# Side-chain replacements in a minibinder against Nitrospira P-II

The starting design was a 90-residue minibinder, modelled with one strand paired along a β-sheet edge of its target, nitrogen regulatory protein P-II from Nitrospira, and two helices across the sheet's face. All structures and binding outcomes here were computed, not measured.

Target sequence: MKTLIIVARDSMISDLEELLQSNGVKAYTIMSNVMGKGVTGRVFGTFLNPDTNAIIFAVLPPDQADKAVSALQTLHATRKASSCDTPIPLKVFSFPCEEHV

Starting design: SREFRANNVRIVFDEDTSEEEAEAHMAAMRAVAENLARQIREAEEDDDDDDGEGGEEAREFNLELLEEILRAMERADDVYEEFERRFFES

Here is the predicted structure of the unmutated complex.
């Protein structure tokens, strides 16, 4: 199994939910209104704004996780190209995890 | 799809999601919180020995992000516990 963590702005939640569902993600948890001033990527200029953010968690089989990550990378690249290389407030992490129950 | 909402947390399952899949999701979130806490502790130990190996600013950014994720999960922890109680005691 893999745990997928997506950090983005609250305004992106609907697009991210649609993307996850389209890629077979059946279950996930969304936390909105998080870290209005703390999630920012101060070093790289990402998430530097004190805007409201969201965190999405999903636990997926590795194949589904890879598919979801590929779709998220495409979304990021598409948005970056459309925004004149302005940093896109989207970070994606994955961890291997063991399902004990 | 089914949705449980409390405070700023929404837990969403597809209508095909079994009880066991929901339990696995909850267990995984707790395991992630434990793993993040460990990663933060290990990174704090490295701060004393960090001499600018080209990653100091990136490490500080990663630590702040991980810490905010952990805080968010701690806020959600009561919601997850309430969800499990309601979901399995119905």
């Amino acid at each position: 199994m893999k745990t997928l963590i997506i950090v983005a702005r609250d305004s992106m939640i609907s697009d991210l939910e649609e993307l996850l569902q389209s890629n077979g993600v059946k279950a996930y948890t969304i936390m909105s209104n998080v870290m209005g001033k703390g999630v920012t990527g101060r070093v790289f200029g990402t998430f530097l704004n004190p805007d409201t953010n969201a965190i999405i968690f999903a636990v997926l089989p590795p194949d589904q996780a890879d598919k979801a990550v590929s779709a998220l990378q495409t979304l990021h690249a598409t948005r970056k190209a459309s925004s004149c290389d302005t940093p896109i407030p989207l970070k994606v992490f994955s961890f291997p995890c063991e399902e004990h129950v | 799809s089914r949705e449980f909402r409390a405070n700023n947390v929404r837990i969403v399952f597809d209508e095909d999601t079994s009880e066991e899949e929901a339990e696995a999701h909850m267990a995984a979130m707790r395991a992630v919180a434990e793993n993040l806490a460990r990663q933060i502790r290990e990174a704090e130990e490295d701060d004393d020995d960090d001499d600018g190996e080209g990653g100091e600013e990136a490490r500080e950014f990663n630590l702040e992000l991980l810490e905010e994720i952990l805080r968010a999960m701690e806020r959600a922890d009561d919601v997850y516990e309430e969800f499990e109680r309601r979901f399995f005691e119905s």

Binder Asn8, Arg10, Val12 and Asp14 made backbone hydrogen bonds with target Ser32, Ile30, Tyr28 and Lys26, respectively. Binder helix 1 covered target Thr3, Phe57 and Val59, while helix 2 lay against target Ile5, Met31, Phe57, Phe93 and a long loop. Each step modified the current lead, the best design up to that point.

Step 1. E45A and M73F replaced binder Glu45, which had no steady target contact in helix 1, and Met73 in helix 2, which rested on target Phe57. In a word, the prediction was better, and both replacements were kept. Phe73 reached target Ile5 and Met31 as well as Phe57. Its ring probably filled this hydrophobic patch more fully, although neither replacement was tested alone.

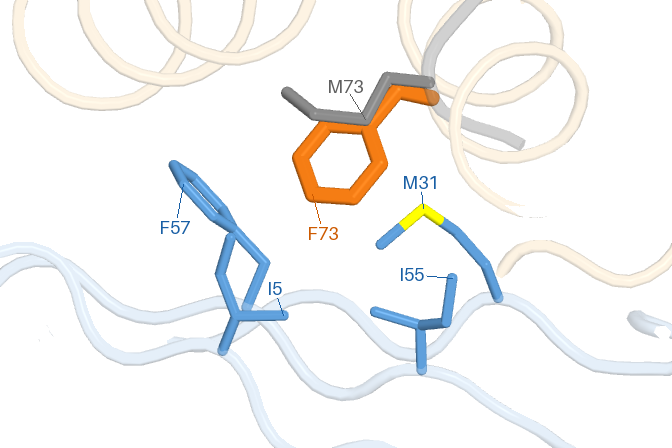
M73F, with the old side chain gray, the new one orange, and target Ile5, Met31, Ile55 and Phe57 blue. Dashes in these pictures mark polar contacts in a single prediction; only those that persist from model to model count as bonds in the text.

Step 2. A22V and F61Y changed binder Ala22 in helix 1, without a steady partner, and Phe61 in helix 2, which grazed target Lys91. The variant was predicted to bind more tightly and became the current lead. Val22 gained no partner and Tyr61 only brushed target Lys37, so the contacts did not explain the gain.

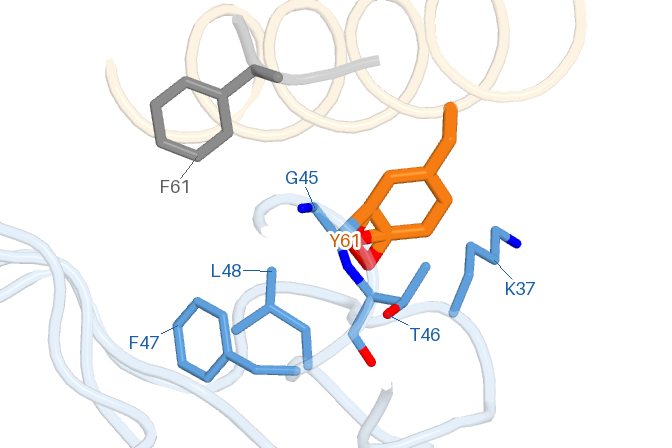
F61Y near target Lys37, Phe47 and Leu48, with the old binder superimposed on the new pose.

Step 3. D14E and N35L altered binder Asp14, a loop residue against target Lys26, and Asn35 in helix 1, just within reach of target Phe95. Predicted binding went up, and both were carried forward. Glu14 stayed against Lys26, while Leu35 settled onto Phe95. Leucine plausibly suited that aromatic surface better than a polar amide, though its contribution was not isolated.

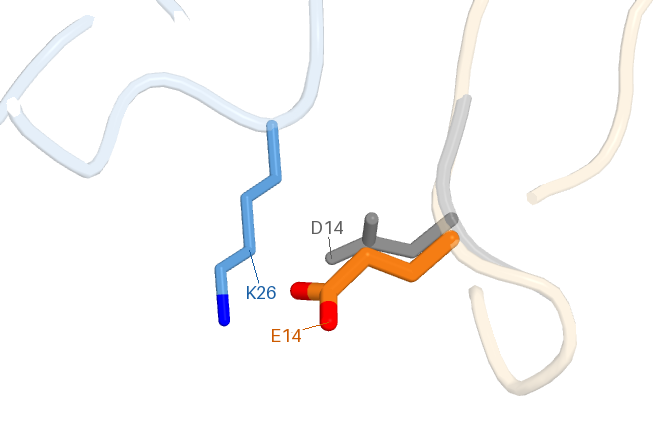
D14E beside target Lys26.

Step 4. I11K and E64D replaced binder Ile11, a strand residue lightly touching target Tyr28 and Thr29, and Glu64 in helix 2, then without a steady contact. The prediction was far worse, and both were dropped. The binder could not be placed reliably. A charge at position 11 may have disturbed hydrophobic packing that supported the pairing strand.

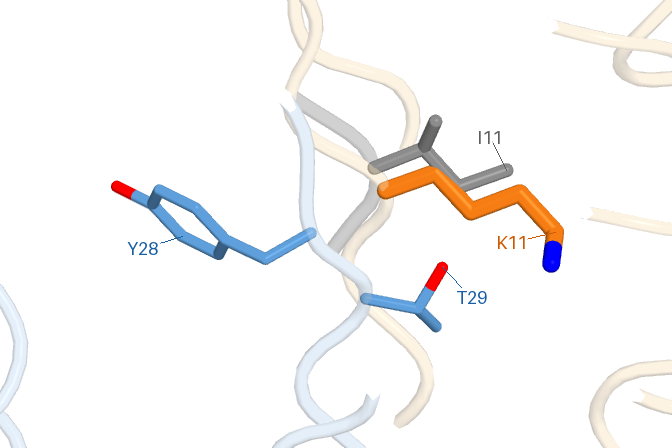
I11K beside target Tyr28 and Thr29.

Step 5. Y61R and I69V changed helix 2, where binder Tyr61 lay against target Val43 and binder Ile69 against target Ile55. Expected binding was on par with the current lead, which was retained. Arg61 only skimmed Val43, whereas Val69 still met Ile55, suggesting some tolerance at both positions.

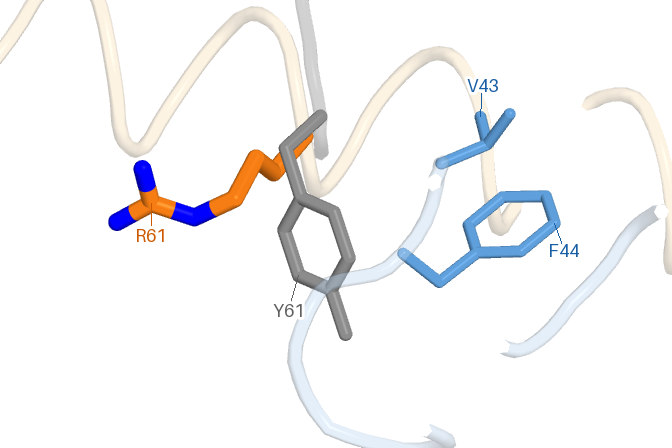
Y61R near target Val43 and Phe44, with the old binder superimposed on the new pose.

Step 6. E42A and D51G removed two acidic binder side chains, in helix 1 and the following loop, neither in steady contact with the target. Predicted binding went down, and the pair was discarded. The new residues also lacked partners, leaving the loss unexplained by contacts.

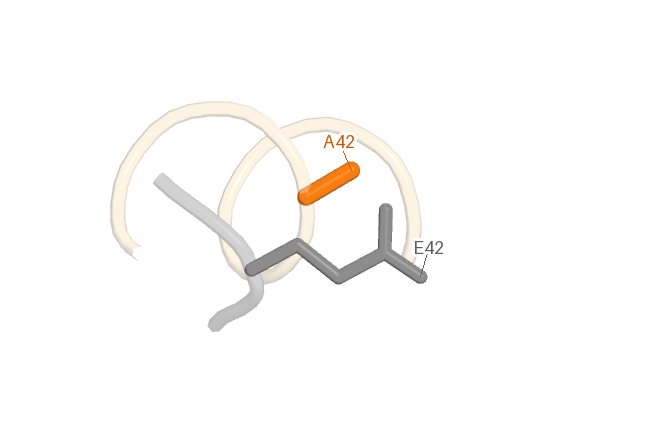
E42A, with no target residue near enough to draw.

Step 7. E23R, M26R and E68A replaced binder Glu23 and Met26 in helix 1, both without steady contacts, and Glu68 in helix 2, which leaned on target Met35. The computed verdict was better, and all three were kept. Ala68 preserved that contact, neither arginine engaged the target, and binder Val32 and Leu36 gained packing against target Phe95. Removing a carboxylate beside methionine may have helped, as may the binder's reduced negative charge.

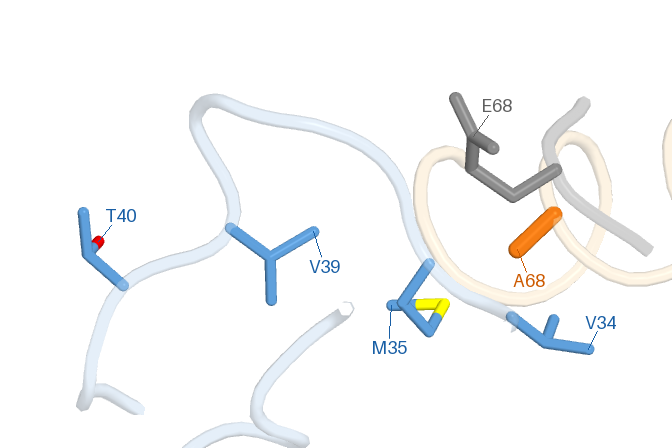
E68A near target Val34, Met35, Val39 and Thr40.

Step 8. E20P and R75F changed binder Glu20 in helix 1, which grazed target Val101, and Arg75 in helix 2, hydrogen-bonded to the backbone of target Ser32. Binding was predicted to be far looser than for the current lead, which stood. No dependable pose emerged. A phenylalanine side chain cannot donate that hydrogen bond, and proline restricts the backbone, so either could have contributed.

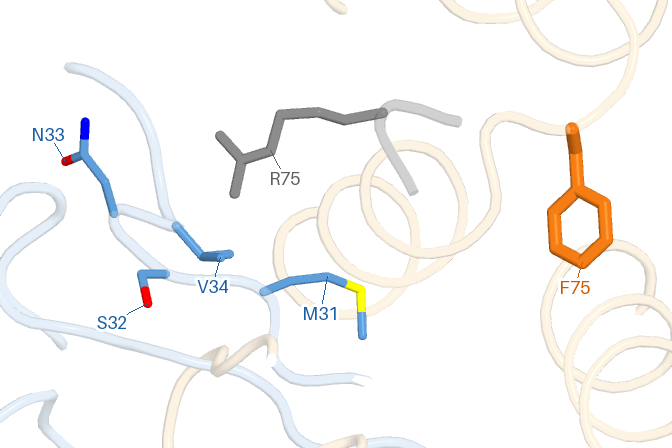
R75F near target Met31, Ser32, Asn33 and Val34, with the variant superimposed on the earlier pose.

Step 9. V12L, R71V, A72F and F73D were combined. Binder Val12 paired with target Tyr28; in helix 2, Arg71 had no steady partner, Ala72 touched target Met31 and Val34, and Phe73 covered target Ile5, Met31 and Phe57. Predicted binding fell sharply, and none was kept. The variant had no reliable placement. Burying aspartate in the hydrophobic patch was a plausible cause, as was crowding at position 72.

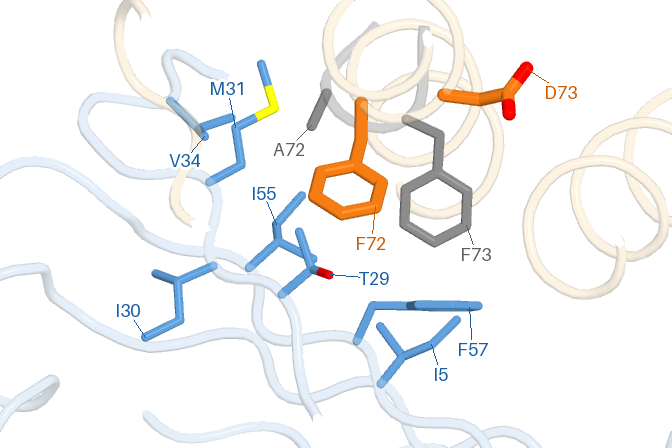
A72F and F73D among target Ile5, Met31, Val34, Ile55 and Phe57.

Step 10. Y61A and L65E altered helix 2, where binder Tyr61 brushed target Lys91 and binder Leu65 sat on target Val7 and Phe93. In a word, the prediction was neutral, and the current lead remained. Ala61 met target Lys37, and Glu65 hydrogen-bonded to the backbone of target Lys37, Thr46, Phe47 and Leu48. These polar loop contacts may have offset the lost hydrophobic packing.

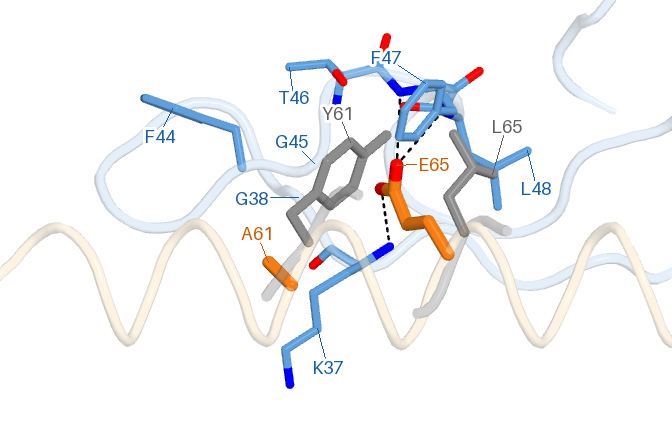
L65E and Y61A near target Lys37, Thr46, Phe47 and Leu48, with the old binder superimposed on the new pose.

Step 11. V12S, F13W, A68S and A72F changed binder strand residues Val12 and Phe13, on target Tyr28 and Ala27, along with binder Ala68, on target Met35, and binder Ala72, on target Met31 and Val34. Modelled binding was far weaker than for the current lead, and the set was dropped. Ser12 kept the strand pairing, but Trp13 and Ser68 made only glancing contacts. Phe72 reached target Thr29, Met31, Ile55 and Phe57, perhaps displacing binder Ile69 and Phe73, which lost contact with Ile55 and Met31, respectively.

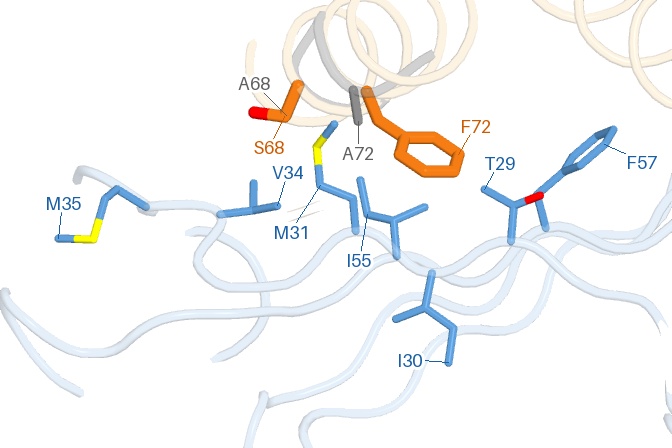
A72F and A68S among target Thr29, Met31, Met35, Ile55 and Phe57.

Step 12. E14F, V32I and I69V replaced binder residues that touched, in turn, target Lys26, target Thr3 and Phe95, and target Ile55. Predicted binding dropped steeply, and the current lead was unchanged. All three kept their partners and Phe14 added a backbone hydrogen bond to Lys26, while binder Leu36 lost Phe95. These modest shifts did not account for so large a loss.

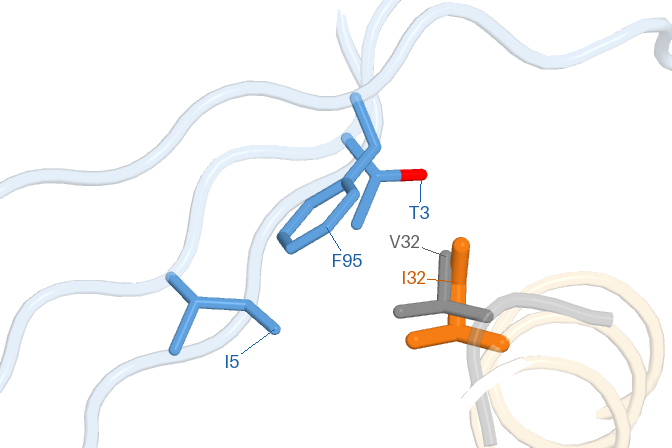
V32I beside target Thr3, Ile5 and Phe95.

Step 13. E60G, A76V and Y80K changed helix 2. Binder Glu60 formed a salt bridge with target Arg42, Ala76 touched target Met31, and Tyr80 both lay against and hydrogen-bonded to target Thr29. The computed result was far worse, and none was retained. The pose became uncertain. Lost polar contacts, a helix loosened by glycine or crowding by valine could each have been responsible.

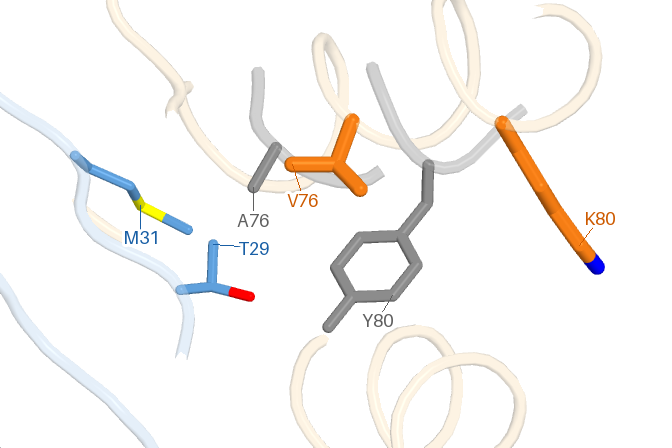
A76V and Y80K beside target Thr29 and Met31.

Step 14. R10K and I69R replaced binder Arg10, salt-bridged to target Glu17 and backbone-paired with target Ile30, and binder Ile69, which contacted target Ile55. Predicted affinity roughly matched the current lead, which stayed in place. Lys10 preserved both interactions, suggesting that either positive residue could serve. Arg69 still met Ile55, probably through its aliphatic stem.

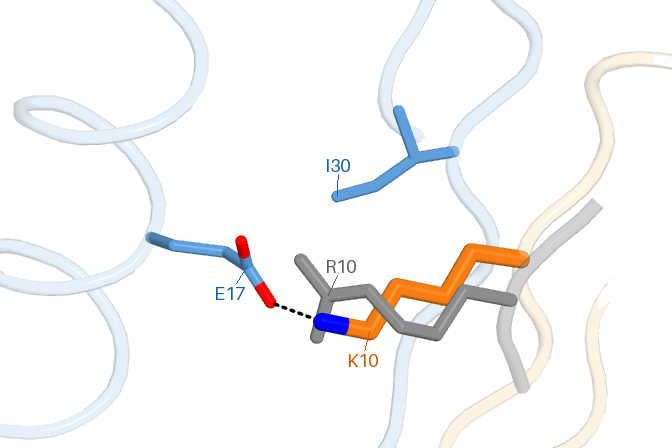
R10K beside target Glu17 and Ile30.

Step 15. A72W and R75N changed binder Ala72, against target Met31 and Val34, and binder Arg75, bonded to the backbone of target Ser32. Predicted binding went far down, and both were discarded. Trp72 added contact with target Ile55, but Asn75 lost the hydrogen bond. Asparagine was probably too short, and tryptophan may have been too bulky despite its extra contact.

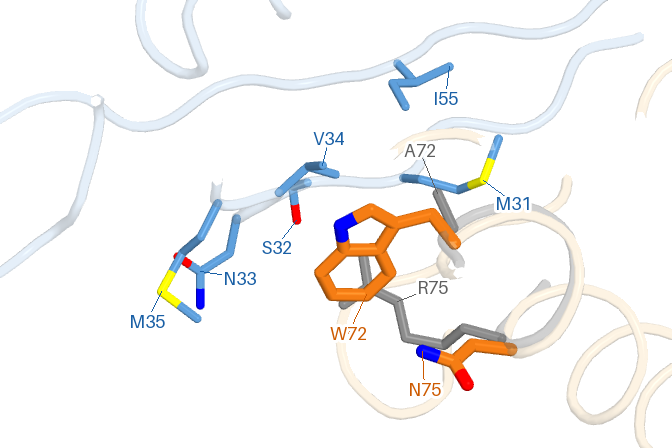
A72W and R75N near target Met31, Ser32, Val34 and Ile55.

Step 16. F13Y, L36K, A68T and F73W were combined. Binder Phe13, Leu36 and Ala68 touched target Ala27, Phe95 and Met35, respectively, and binder Phe73 covered target Ile5, Met31 and Phe57. In short, the prediction was far worse, and the current lead stood. Lys36 still reached Phe95, but the other three made only marginal contacts, and binder Ile69 lost target Ile55. Tryptophan may have been too large for the space that phenylalanine filled.

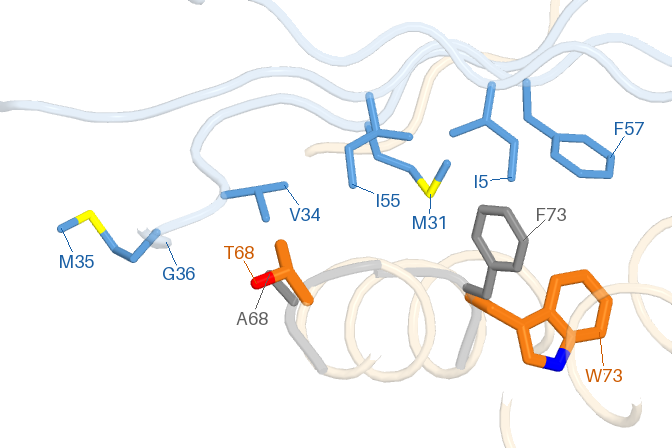
A68T and F73W among target Ile5, Met31, Met35, Ile55 and Phe57.

Step 17. V32T, A37R, A43L and L66R replaced binder Val32, against target Thr3 and Phe95, and three helical binder residues without steady contacts. The variant was expected to bind more tightly and became the current lead. Thr32 hydrogen-bonded to Thr3 while retaining Phe95, the other three found no partners, and binder Ile69 gained target Ile5 and Val7. Threonine's hydroxyl and methyl groups plausibly suited this partly polar site, although V32T was not tested alone.

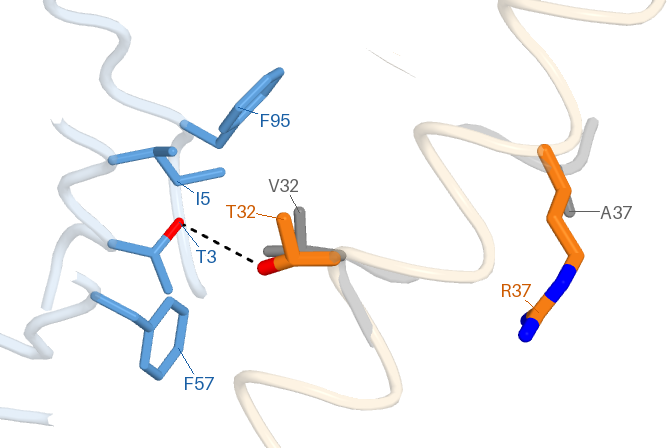
V32T and A37R, shown with target Thr3, Ile5, Phe57 and Phe95.

The design from step 17 was the best overall, combining the replacements of steps 1, 2, 3, 7 and 17. Its predicted binding was far better than that of the starting design, and its interface was modelled with confidence.

Final design: SREFRANNVRIVFEEDTSEEEVRAHRAAMRATAELLRRQIRELEADDDDDDGEGGEEAREYNLELREAILRAFERADDVYEEFERRFFES

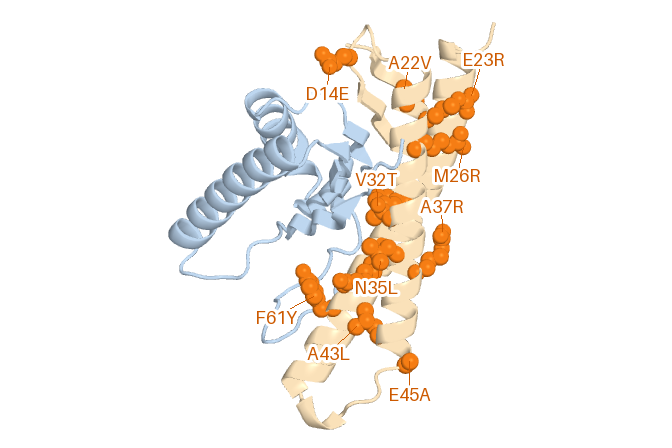
The final complex, with the target pale blue, the binder pale orange and side chains differing from the start as orange spheres.

The predictions favored a binder strand paired with the target edge from Tyr28 to Ser32, with arginine or lysine at binder position 10 facing target Glu17. On the sheet face, they favored binder Phe73 over target Ile5, Met31 and Phe57, flanked by small alanines at 72 and 76. Around target Phe95, they favored binder leucines at 35 and 36 and a threonine at 32 able to bond to target Thr3. Binder Arg75 and Tyr80 supplied hydrogen bonds to the target's Ser32 backbone and Thr29. Binder positions 61, 65 and 69 appeared more permissive.

The predictions disfavored variants with aromatic bulk at binder position 72, aspartate or tryptophan at 73, larger rings at 13, lysine at 11, or loss of Arg75 or Tyr80. Each came with other replacements, so individual blame remained an inference. Overall, the models favored hydrophobic side chains sized to the sheet face, bordered by polar ones long enough to reach their partners.